# Antibody recognition of a helical surface of mixed polarity

A protein surface that mixes hydrocarbon with charge poses two problems at once: a binder must fit the nonpolar groups closely, and it must compensate the polar groups for any water it displaces. The target here, a histidine kinase/HSP90-like ATPase domain-containing protein from Alphaproteobacteria, presented such a surface across its helices and N-terminal segment.

Target sequence: MQYSSELIHTMRQALETVMASVPAHQSVFGLKAAVAECILNAAAHGQTSYDGLVSSASDQIQAIVAMLT

Starting antibody Fv: VH: QVQLVQSGAEVKKPGASVKVSCKGSGYTFTDANIHWVRQAPGQRLEWIGEIQPEEGETKYNQKFKGRVTLTVDISASTAYMELSSLRSEDTAVYYCARVKYDLATDTLEVIWGQGTLVTVSS VL: DVVMTQSPLSLPVTPGEPASISCRSSQSYVYGDGKNYLNWYLQKPGQSPQLLIYGVSNRASGVPDRFSGSGSGTDFTLKISRVEAEDVGVYYCMQDDGNLYTFGQGTKVEIK

In silico complex, binder last:
């Protein structure tokens, strides 16, 4: 499934914002892809706002880092 | 292989309409968006609009609003661009493009059709 | 309205030499994360356009590493480190601002 260009653009912005907030010591291999999946999952459940997408993924950062390490 | 094949060249008179088709193959048609871009002789590329095939969501360049309609036939894996009230300045090659972005890998794919020459002359 | 301005409009090159193409946007389009969505396309003689670079600096699949993009704010550059004969054609920058896709005038690269 391909989202609208507008939502894709919002998700790209949200992903870059979340990744910019990650401290260097937590920037493990696969983190960006896992965060992207969180954003896609939030969008699939109806979250289309930039702020909501950022919050959803940011809330998951520590759990994702723990899973990948 | 992912491929877009467009309908053949058209010659039209001013005031007529044209409908250009763009058939996709080698991929699931709803996995990517279809953009339309034209190029008048010796001129730059100009974006016309885009359509999201699954839900039919469209976005148009304001320059063409009211004259352009984008549609899809999912069962035929085909996108259509209809441009009405043709003028001589609409003479151009019209391209469709398959645009797919994957957020997880941050990859963009753009595959273009071969182009359709539309000539508007009296 | 966004205007994209390329320089030069014509660029004669000798194979093996570097080439550089500039693209300037009339409006800064910078998101809160500092990213721009600027793409470069090549249209070889008699062909449809093809994507070279997206998101300022990411090479599209199959694009040789002699192509590189850079820039920020309103000023962007495409560089070809060593031009090959197959690189001739017209290069277009395009800005994606989320609502509209705006192309530059094109830069014609040709063998002198």
């Amino acid at each position: 499934m391909q989202y609208s260009s507008e939502l894709i653009h919002t998700m790209r912005q949200a992903l870059e914002t979340v990744m910019a907030s990650v401290p260097a010591h937590q920037s493990v291999f696969g983190l960006k892809a896992a965060v992207a999946e969180c954003i896609l999952n939030a969008a699939a459940h109806g979250q289309t706002s930039y702020d909501g997408l950022v919050s959803s993924a940011s809330d998951q950062i520590q759990a994702i880092v723990a899973m990948l390490t | 292989q992912v491929q877009l094949v467009q309908s053949g060249a058209e010659v039209k008179k001013p005031g007529a309409s044209v409908k250009v088709s763009c058939k996709g193959s080698g991929y699931t048609f709803t996995d990517a968006n279809i953009h339309w871009v034209r190029q008048a002789p010796g001129q730059r590329l100009e974006w016309i609009g885009e359509i999201q095939p699954e839900e039919g969501e469209t976005k148009y360049n304001q320059k063409f609003k009211g004259r352009v309609t984008l549609t899809v036939d999912i069962s035929a894996s085909t996108a259509y661009m209809e441009l009405s009230s043709l003028r001589s300045e609409d003479t151009a090659v019209y391209y469709c493009a398959r645009v797919k972005y994957d957020l997880a890998t941050d990859t963009l794919e753009v595959i273009w059709g071969q182009g359709t020459l539309v000539t508007v002359s009296s | 309205d966004v205007v994209m301005t390329q320089s030069p409009l014509s660029l004669p090159v000798t194979p093996g030499e570097p080439a550089s193409i500039s693209c300037r946007s009339s409006q800064s389009y910078v998101y809160g994360d500092g990213k721009n969505y600027l793409n470069w396309y090549l249209q070889k003689p008699g062909q449809s356009p093809q994507l070279l670079i997206y998101g300022v600096s990411n090479r599209a699949s199959g694009v040789p590493d002699r192509f590189s993009g850079s820039g920020s704010g309103t000023d962007f550059t495409l560089k070809i480190s060593r031009v090959e004969a197959e690189d001739v054609g017209v290069y277009y920058c395009m800005q994606d601002d989320g609502n509209l896709y705006t192309f530059g005038q094109g830069t014609k690269v040709e063998i002198k």

Every structure was a prediction, and the effect of each mutation on binding was assessed from those models rather than measured. Residues are numbered sequentially along each chain. Antibody residues are marked heavy or light, and all others belong to the target.

At the start, CDR-H1 and CDR-H2 met the target's N-terminus, CDR-H3 reached across the helices, and CDR-L1 lay along His9, Gln13 and Glu16.

## CDR-H1 and the N-terminal segment

Round 1 introduced heavy A32T, and predicted affinity fell sharply. Heavy Ala32 had only grazed Gln2, yet the variant could not be placed reliably on the target. So slight a contact did not explain the loss, although a branched side chain may have disturbed the loop.

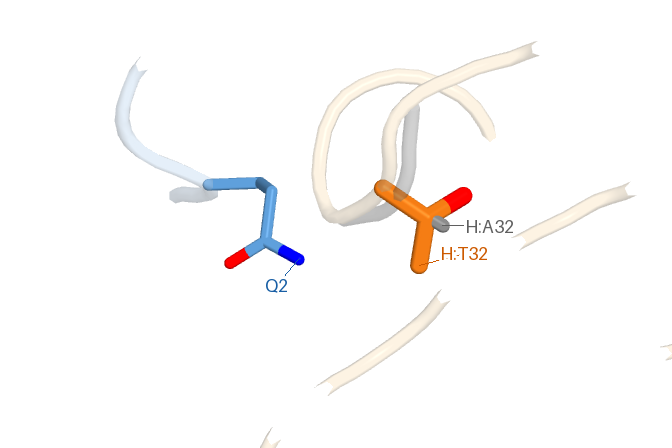
Heavy A32T near target Gln2, with the variant laid onto the earlier pose, the old side chain in gray, the new one in orange and the target in blue. Throughout, dashed lines are the polar contacts of just the one model drawn; the text follows the consensus of the predictions, so the two can differ.

In round 2, heavy N33P was strongly disfavored by the calculation. Heavy Asn33 had rested against Gln2 and hydrogen-bonded to the backbone of Tyr3, whereas the variant gave no dependable complex. Proline lacks the side-chain amide and restricts the backbone, and either could have mattered. The starting design remained the current lead.

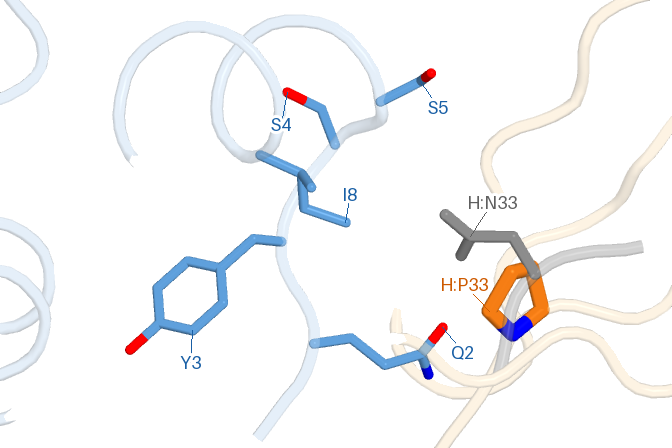
Heavy N33P with target Gln2, Tyr3, Ser4, Ser5 and Ile8.

## CDR-H3 across the helices

Round 3 combined heavy A104P/light N99S, giving a design more likely to bind, by the model. Heavy Ala104 had scarcely reached Ala33, Ala36 and Glu37; proline settled against them and against Leu40. Its ring plausibly added nonpolar surface while stiffening the loop. Light position 99 made no consistent contact before or after, but neither mutation was tested alone. Both were carried forward.

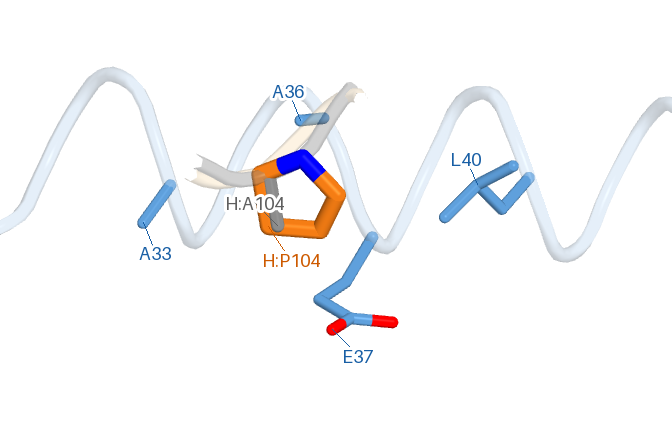
Heavy A104P with target Ala33, Ala36, Glu37 and Leu40.

With heavy Y101N in round 4, predicted affinity fell steeply. Heavy Tyr101 had lain against Ile8 and Arg12, and with asparagine the model found no trustworthy arrangement. An aromatic ring can meet both an aliphatic side chain and the flat guanidinium of arginine, a role that a small amide probably could not fill.

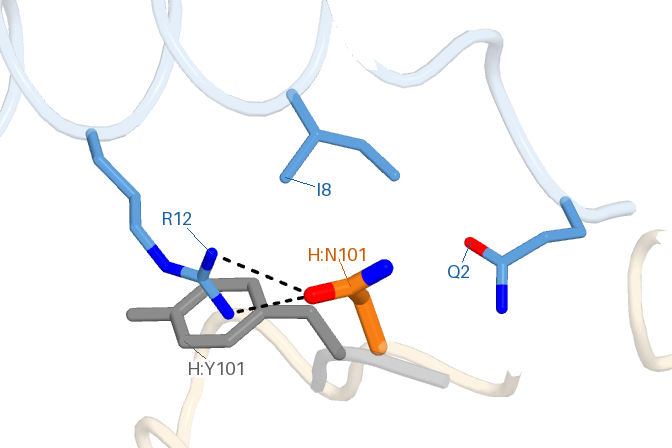
Heavy Y101N with target Gln2, Ile8 and Arg12.

Round 5, heavy Y101D/light Y37Q, left the antibody much less likely to bind, by the model. The aspartate still touched Ile8, formed a salt bridge with Arg12 and hydrogen-bonded through its backbone to Gln2. Heavy Asp106 also paired with Arg12. Light Gln37 gained a hydrogen bond to His9 but lost the tyrosine's contacts with Arg12 and Gln13, and heavy Leu103 left Ile39. The new polar bonds apparently did not repay the lost packing.

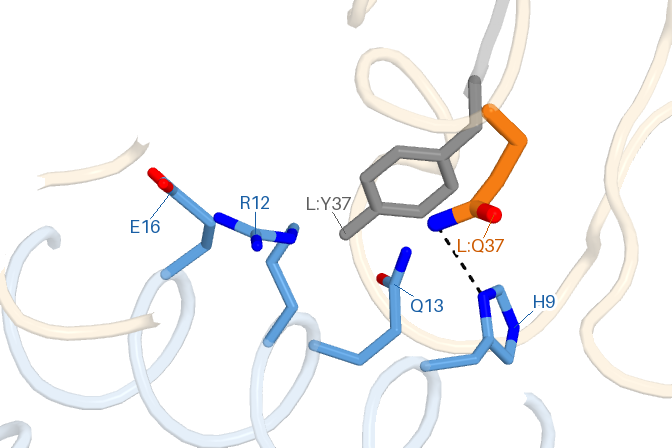
Light Y37Q with target His9, Arg12, Gln13 and Glu16.

Heavy V99T/Y101L followed in round 6 and was heavily disfavored by the calculation. Heavy Val99 had only brushed Gln2, while heavy Tyr101 had covered Ile8 and Arg12. No reliable pose emerged for the variant. Hydrophobicity alone seemed insufficient at heavy position 101, although the threonine may have contributed. The round 3 design stayed the current lead.

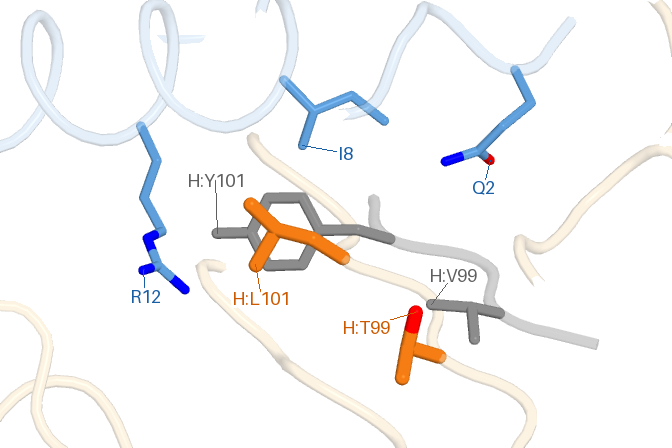
Heavy V99T/Y101L with target Gln2, Ile8 and Arg12.

## The periphery of the site

Round 7 reversed charges with heavy D31K/E57R, and predicted affinity fell. Heavy Glu57 had sat close to the like-charged Glu6, whereas arginine rested on Ser4. Heavy Lys31, however, gave up the aspartate's hydrogen bond to the Met1 backbone and only skimmed Met1 and Gln2. That loss may have outweighed any relief of repulsion, and the pair was dropped.

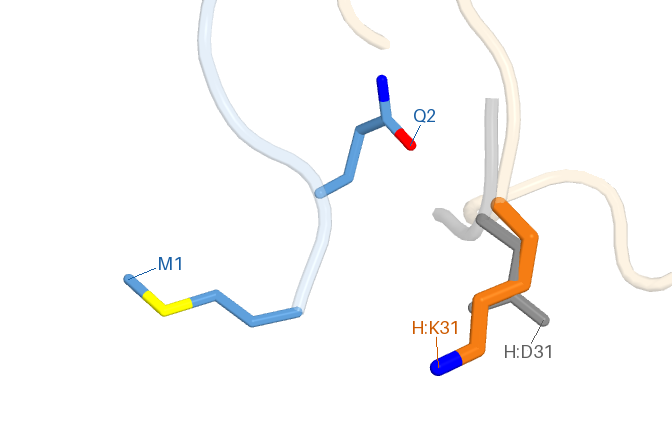
Heavy D31K with target Met1 and Gln2.

In round 8, light L100S/Y101W was favored by the calculation. Light Tyr101 had made marginal contact with Ser5, and neither new residue engaged the target steadily. Elsewhere, the backbone of light Asp96 gained a hydrogen bond to His9, while light Tyr29 lost contact with that histidine. The benefit may therefore have come from a reshaping of CDR-L3. Both mutations entered the current lead.

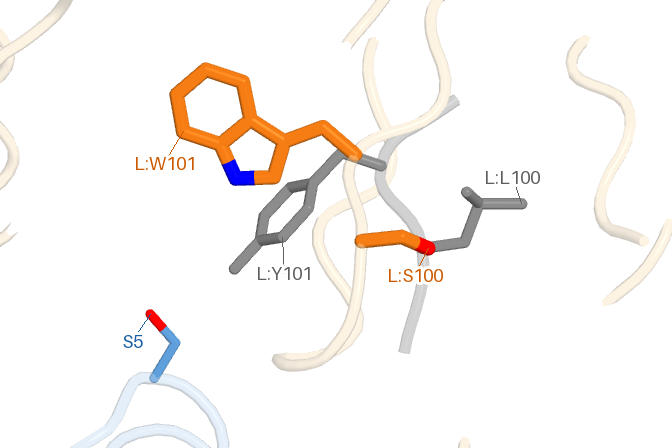
Light L100S/Y101W with target Ser5.

Round 9 made the single mutation light V56A, and predicted affinity rose. This CDR-L2 position had no persistent contact with the target as either valine or alanine, so direct contacts offered no explanation. The alanine was kept.

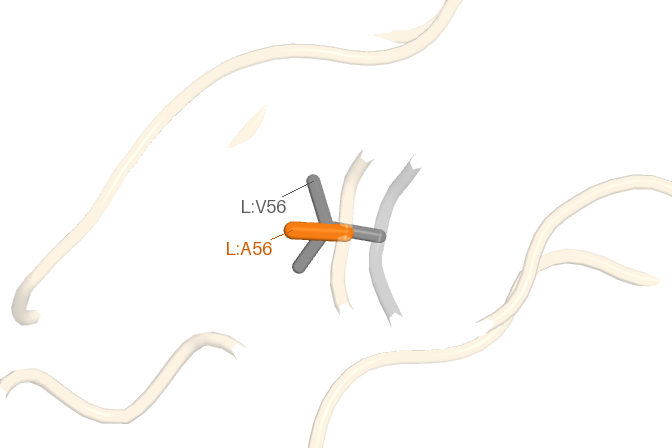
Light V56A, with no target residue near enough to be drawn.

## CDR-L3 at Glu6 and CDR-H3 at Met11

Light D97E/G98K, in round 10, made binding far less likely, by the model. Light Gly98 had formed a backbone-to-backbone hydrogen bond with Glu6; lysine lost it and merely grazed His9. Light Glu97 lost the aspartate's faint contact with His9. Glu6 also parted from heavy Lys59 and light Ser99, and Arg12 from light Asn36. Glycine permits backbone angles that other residues resist, which may have mattered here, but the two mutations were not separated.

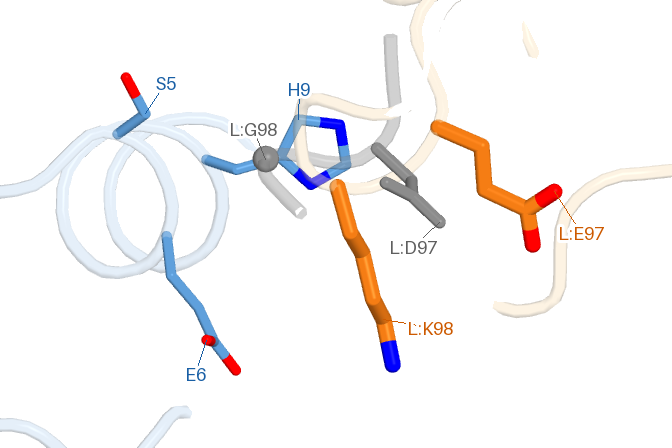
Light D97E/G98K with target Ser5, Glu6 and His9.

Round 11 tested heavy L103V, and the fall in predicted affinity was large. Heavy Leu103 had nestled among Met11, Arg12, Leu15, Ala36, Ile39 and Leu40. Valine retained only Met11 and Ala36, and neighboring heavy Pro104 lost Ala36. Shorter by one carbon and branched nearer the backbone, valine probably could not reach across this largely nonpolar patch.

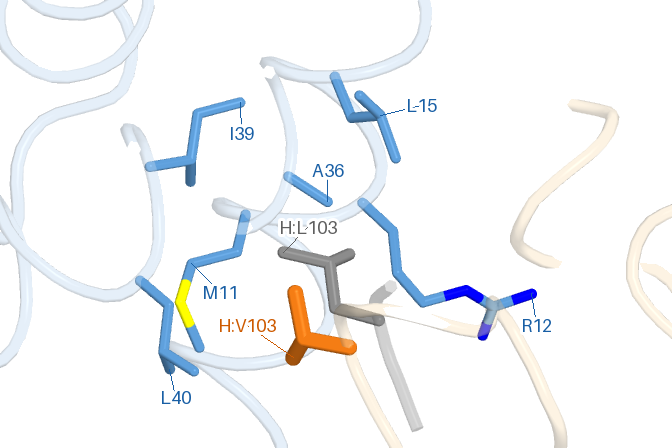
Heavy L103V with target Met11, Arg12, Leu15, Ala36, Ile39 and Leu40.

## The light chain around His9

In round 12, heavy E54Q/light Y37S was strongly disfavored by the calculation. Heavy position 54 lost a marginal contact with Gln2, and light Ser37 hardly reached His9, against which the tyrosine had packed. Light Tyr31 exchanged Tyr50 for packing and a hydrogen bond with His9, while heavy Asn33 and heavy Glu50 lost their hydrogen bonds to Ser5. The rearrangement apparently cost more than it recovered.

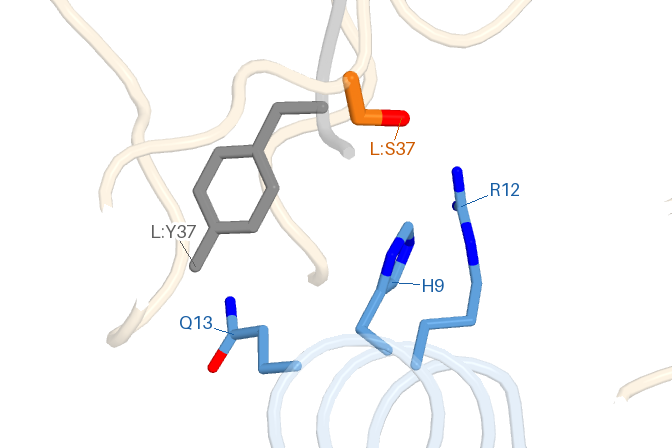
Light Y37S with target His9, Arg12 and Gln13.

Round 13 used light Y37S/G55D, and predicted affinity dropped far below that of the current lead. Where light Gly55 had only brushed Arg12, aspartate formed a salt bridge, and heavy Tyr101 added a hydrogen bond to the same arginine. However, serine again made little contact with His9, light Tyr31 again moved from Tyr50 to His9, heavy Asn33 lost Ser5 and heavy Lys59 lost Glu6. The shared Y37S mutation was a plausible cause, though never isolated.

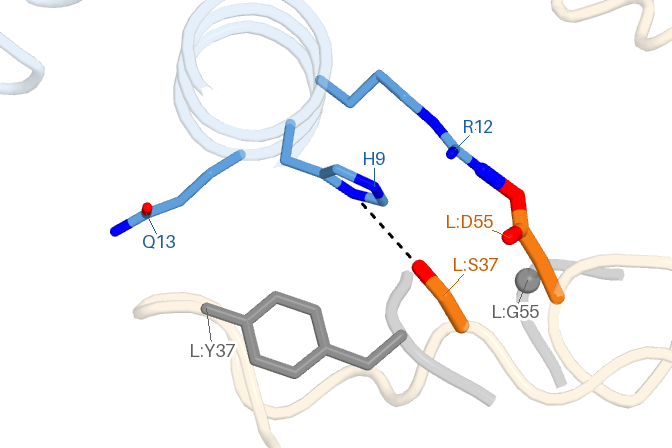
Light Y37S/G55D with target His9, Arg12 and Gln13.

The round 14 variant, light G32Y/G98Y, was much less likely to bind, by the model. Light Gly32 had scarcely met Gln13, whereas tyrosine lay against Gln13 and Tyr50. Light Tyr98 touched Glu6 and His9, light Tyr37 hydrogen-bonded to the His9 backbone, and heavy Asp106 packed against Lys32. Set against these gains, the backbone bond from light position 98 to Glu6 disappeared, as did the contacts of heavy Lys59 with Glu6, light Tyr31 with Tyr50 and light Asn36 with Arg12. The added bulk seemed to displace more useful interactions.

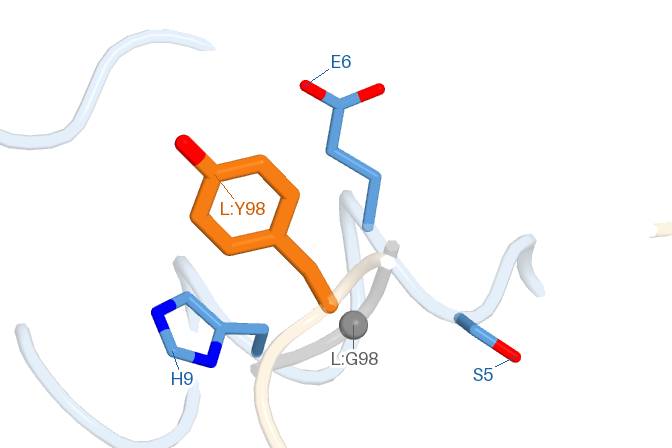
Light G98Y with target Ser5, Glu6 and His9.

Round 15 paired heavy A32L/light G98N, which the calculation disfavored. Heavy Leu32 rested on Tyr3, where alanine had only skimmed Gln2. Light Asn98 lost the backbone bond to Glu6 and made a glancing contact with Gln2. Because the antibody adopted a different pose, these changes could not be read as simple local effects.

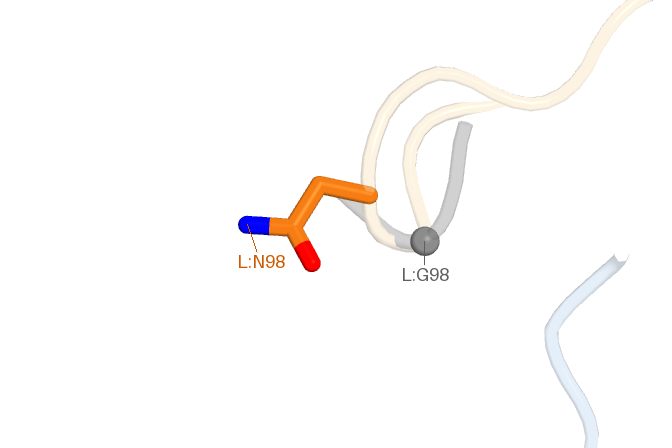
Light G98N, with the old binder laid onto the new pose and no target residue near enough to be drawn.

## CDR-H3 around Arg12

In round 16, heavy Y101N/L103I lowered predicted affinity greatly. Asparagine kept Ile8 but lost Arg12, and isoleucine retained only Arg12 and Leu40 from the leucine's contacts. Heavy Pro104 lost Ala36, and heavy Asp106 replaced light Asp33 as the like charge beside Glu16. Since Y101N had already been disfavored alone, the isoleucine's share was uncertain, although its reduced reach resembled that of valine, which also branches at the beta carbon.

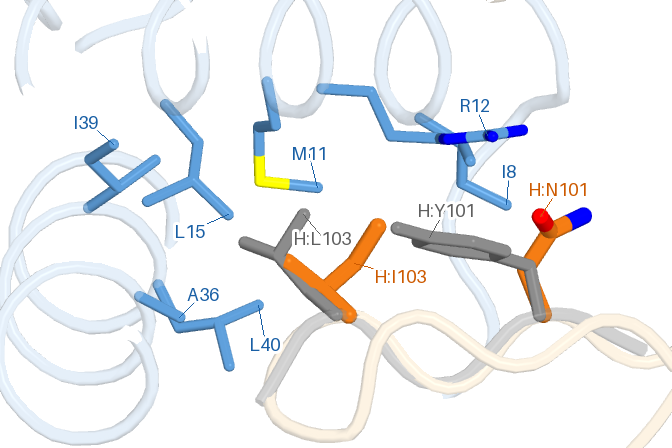
Heavy Y101N/L103I with target Ile8, Met11, Arg12, Leu15, Ala36, Ile39 and Leu40.

## The interface as a whole

The best design was the one reached in round 9, carrying heavy A104P and light V56A/N99S/L100S/Y101W. Its predicted affinity was far above that of the start, and its interface was modelled with confidence.

Final sequence: VH: QVQLVQSGAEVKKPGASVKVSCKGSGYTFTDANIHWVRQAPGQRLEWIGEIQPEEGETKYNQKFKGRVTLTVDISASTAYMELSSLRSEDTAVYYCARVKYDLPTDTLEVIWGQGTLVTVSS VL: DVVMTQSPLSLPVTPGEPASISCRSSQSYVYGDGKNYLNWYLQKPGQSPQLLIYGASNRASGVPDRFSGSGSGTDFTLKISRVEAEDVGVYYCMQDDGSSWTFGQGTKVEIK

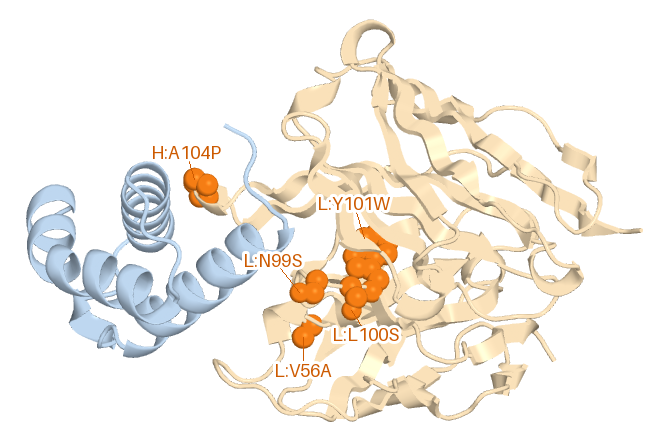
The final complex, with the target in pale blue, the antibody in pale orange and side chains that differ from the start as orange spheres.

The predictions favored a nonpolar center built on CDR-H3: tyrosine at heavy 101 against Ile8 and Arg12, leucine at heavy 103 reaching from Met11 and Leu15 to Ile39 and Leu40, and probably proline at heavy 104 against Ala36 and Leu40. Beside it, heavy Asp106 supplied a countercharge for Lys32.

Around that center they favored well-placed hydrogen bonds, from heavy Asn33 and heavy Glu50 to Ser5, heavy Gln52 to the Gln2 backbone, and light Asn36 to Arg12 and Glu16. His9 was met by the ring of light Tyr37 and the backbone of light Asp96, and Glu6 by light Ser99 and the backbone of light Gly98. The preferences for light Tyr37 and light Gly98 rested on paired mutations only. Positions without steady target contact, such as light 56, also offered predicted gains.

The calculations argued against shortening heavy Leu103, replacing the contacting tyrosines with smaller residues, adding a side chain at light 98, or placing threonine at heavy 32 or proline at heavy 33. New salt bridges to Arg12 did not restore predicted affinity in variants that had lost aromatic packing.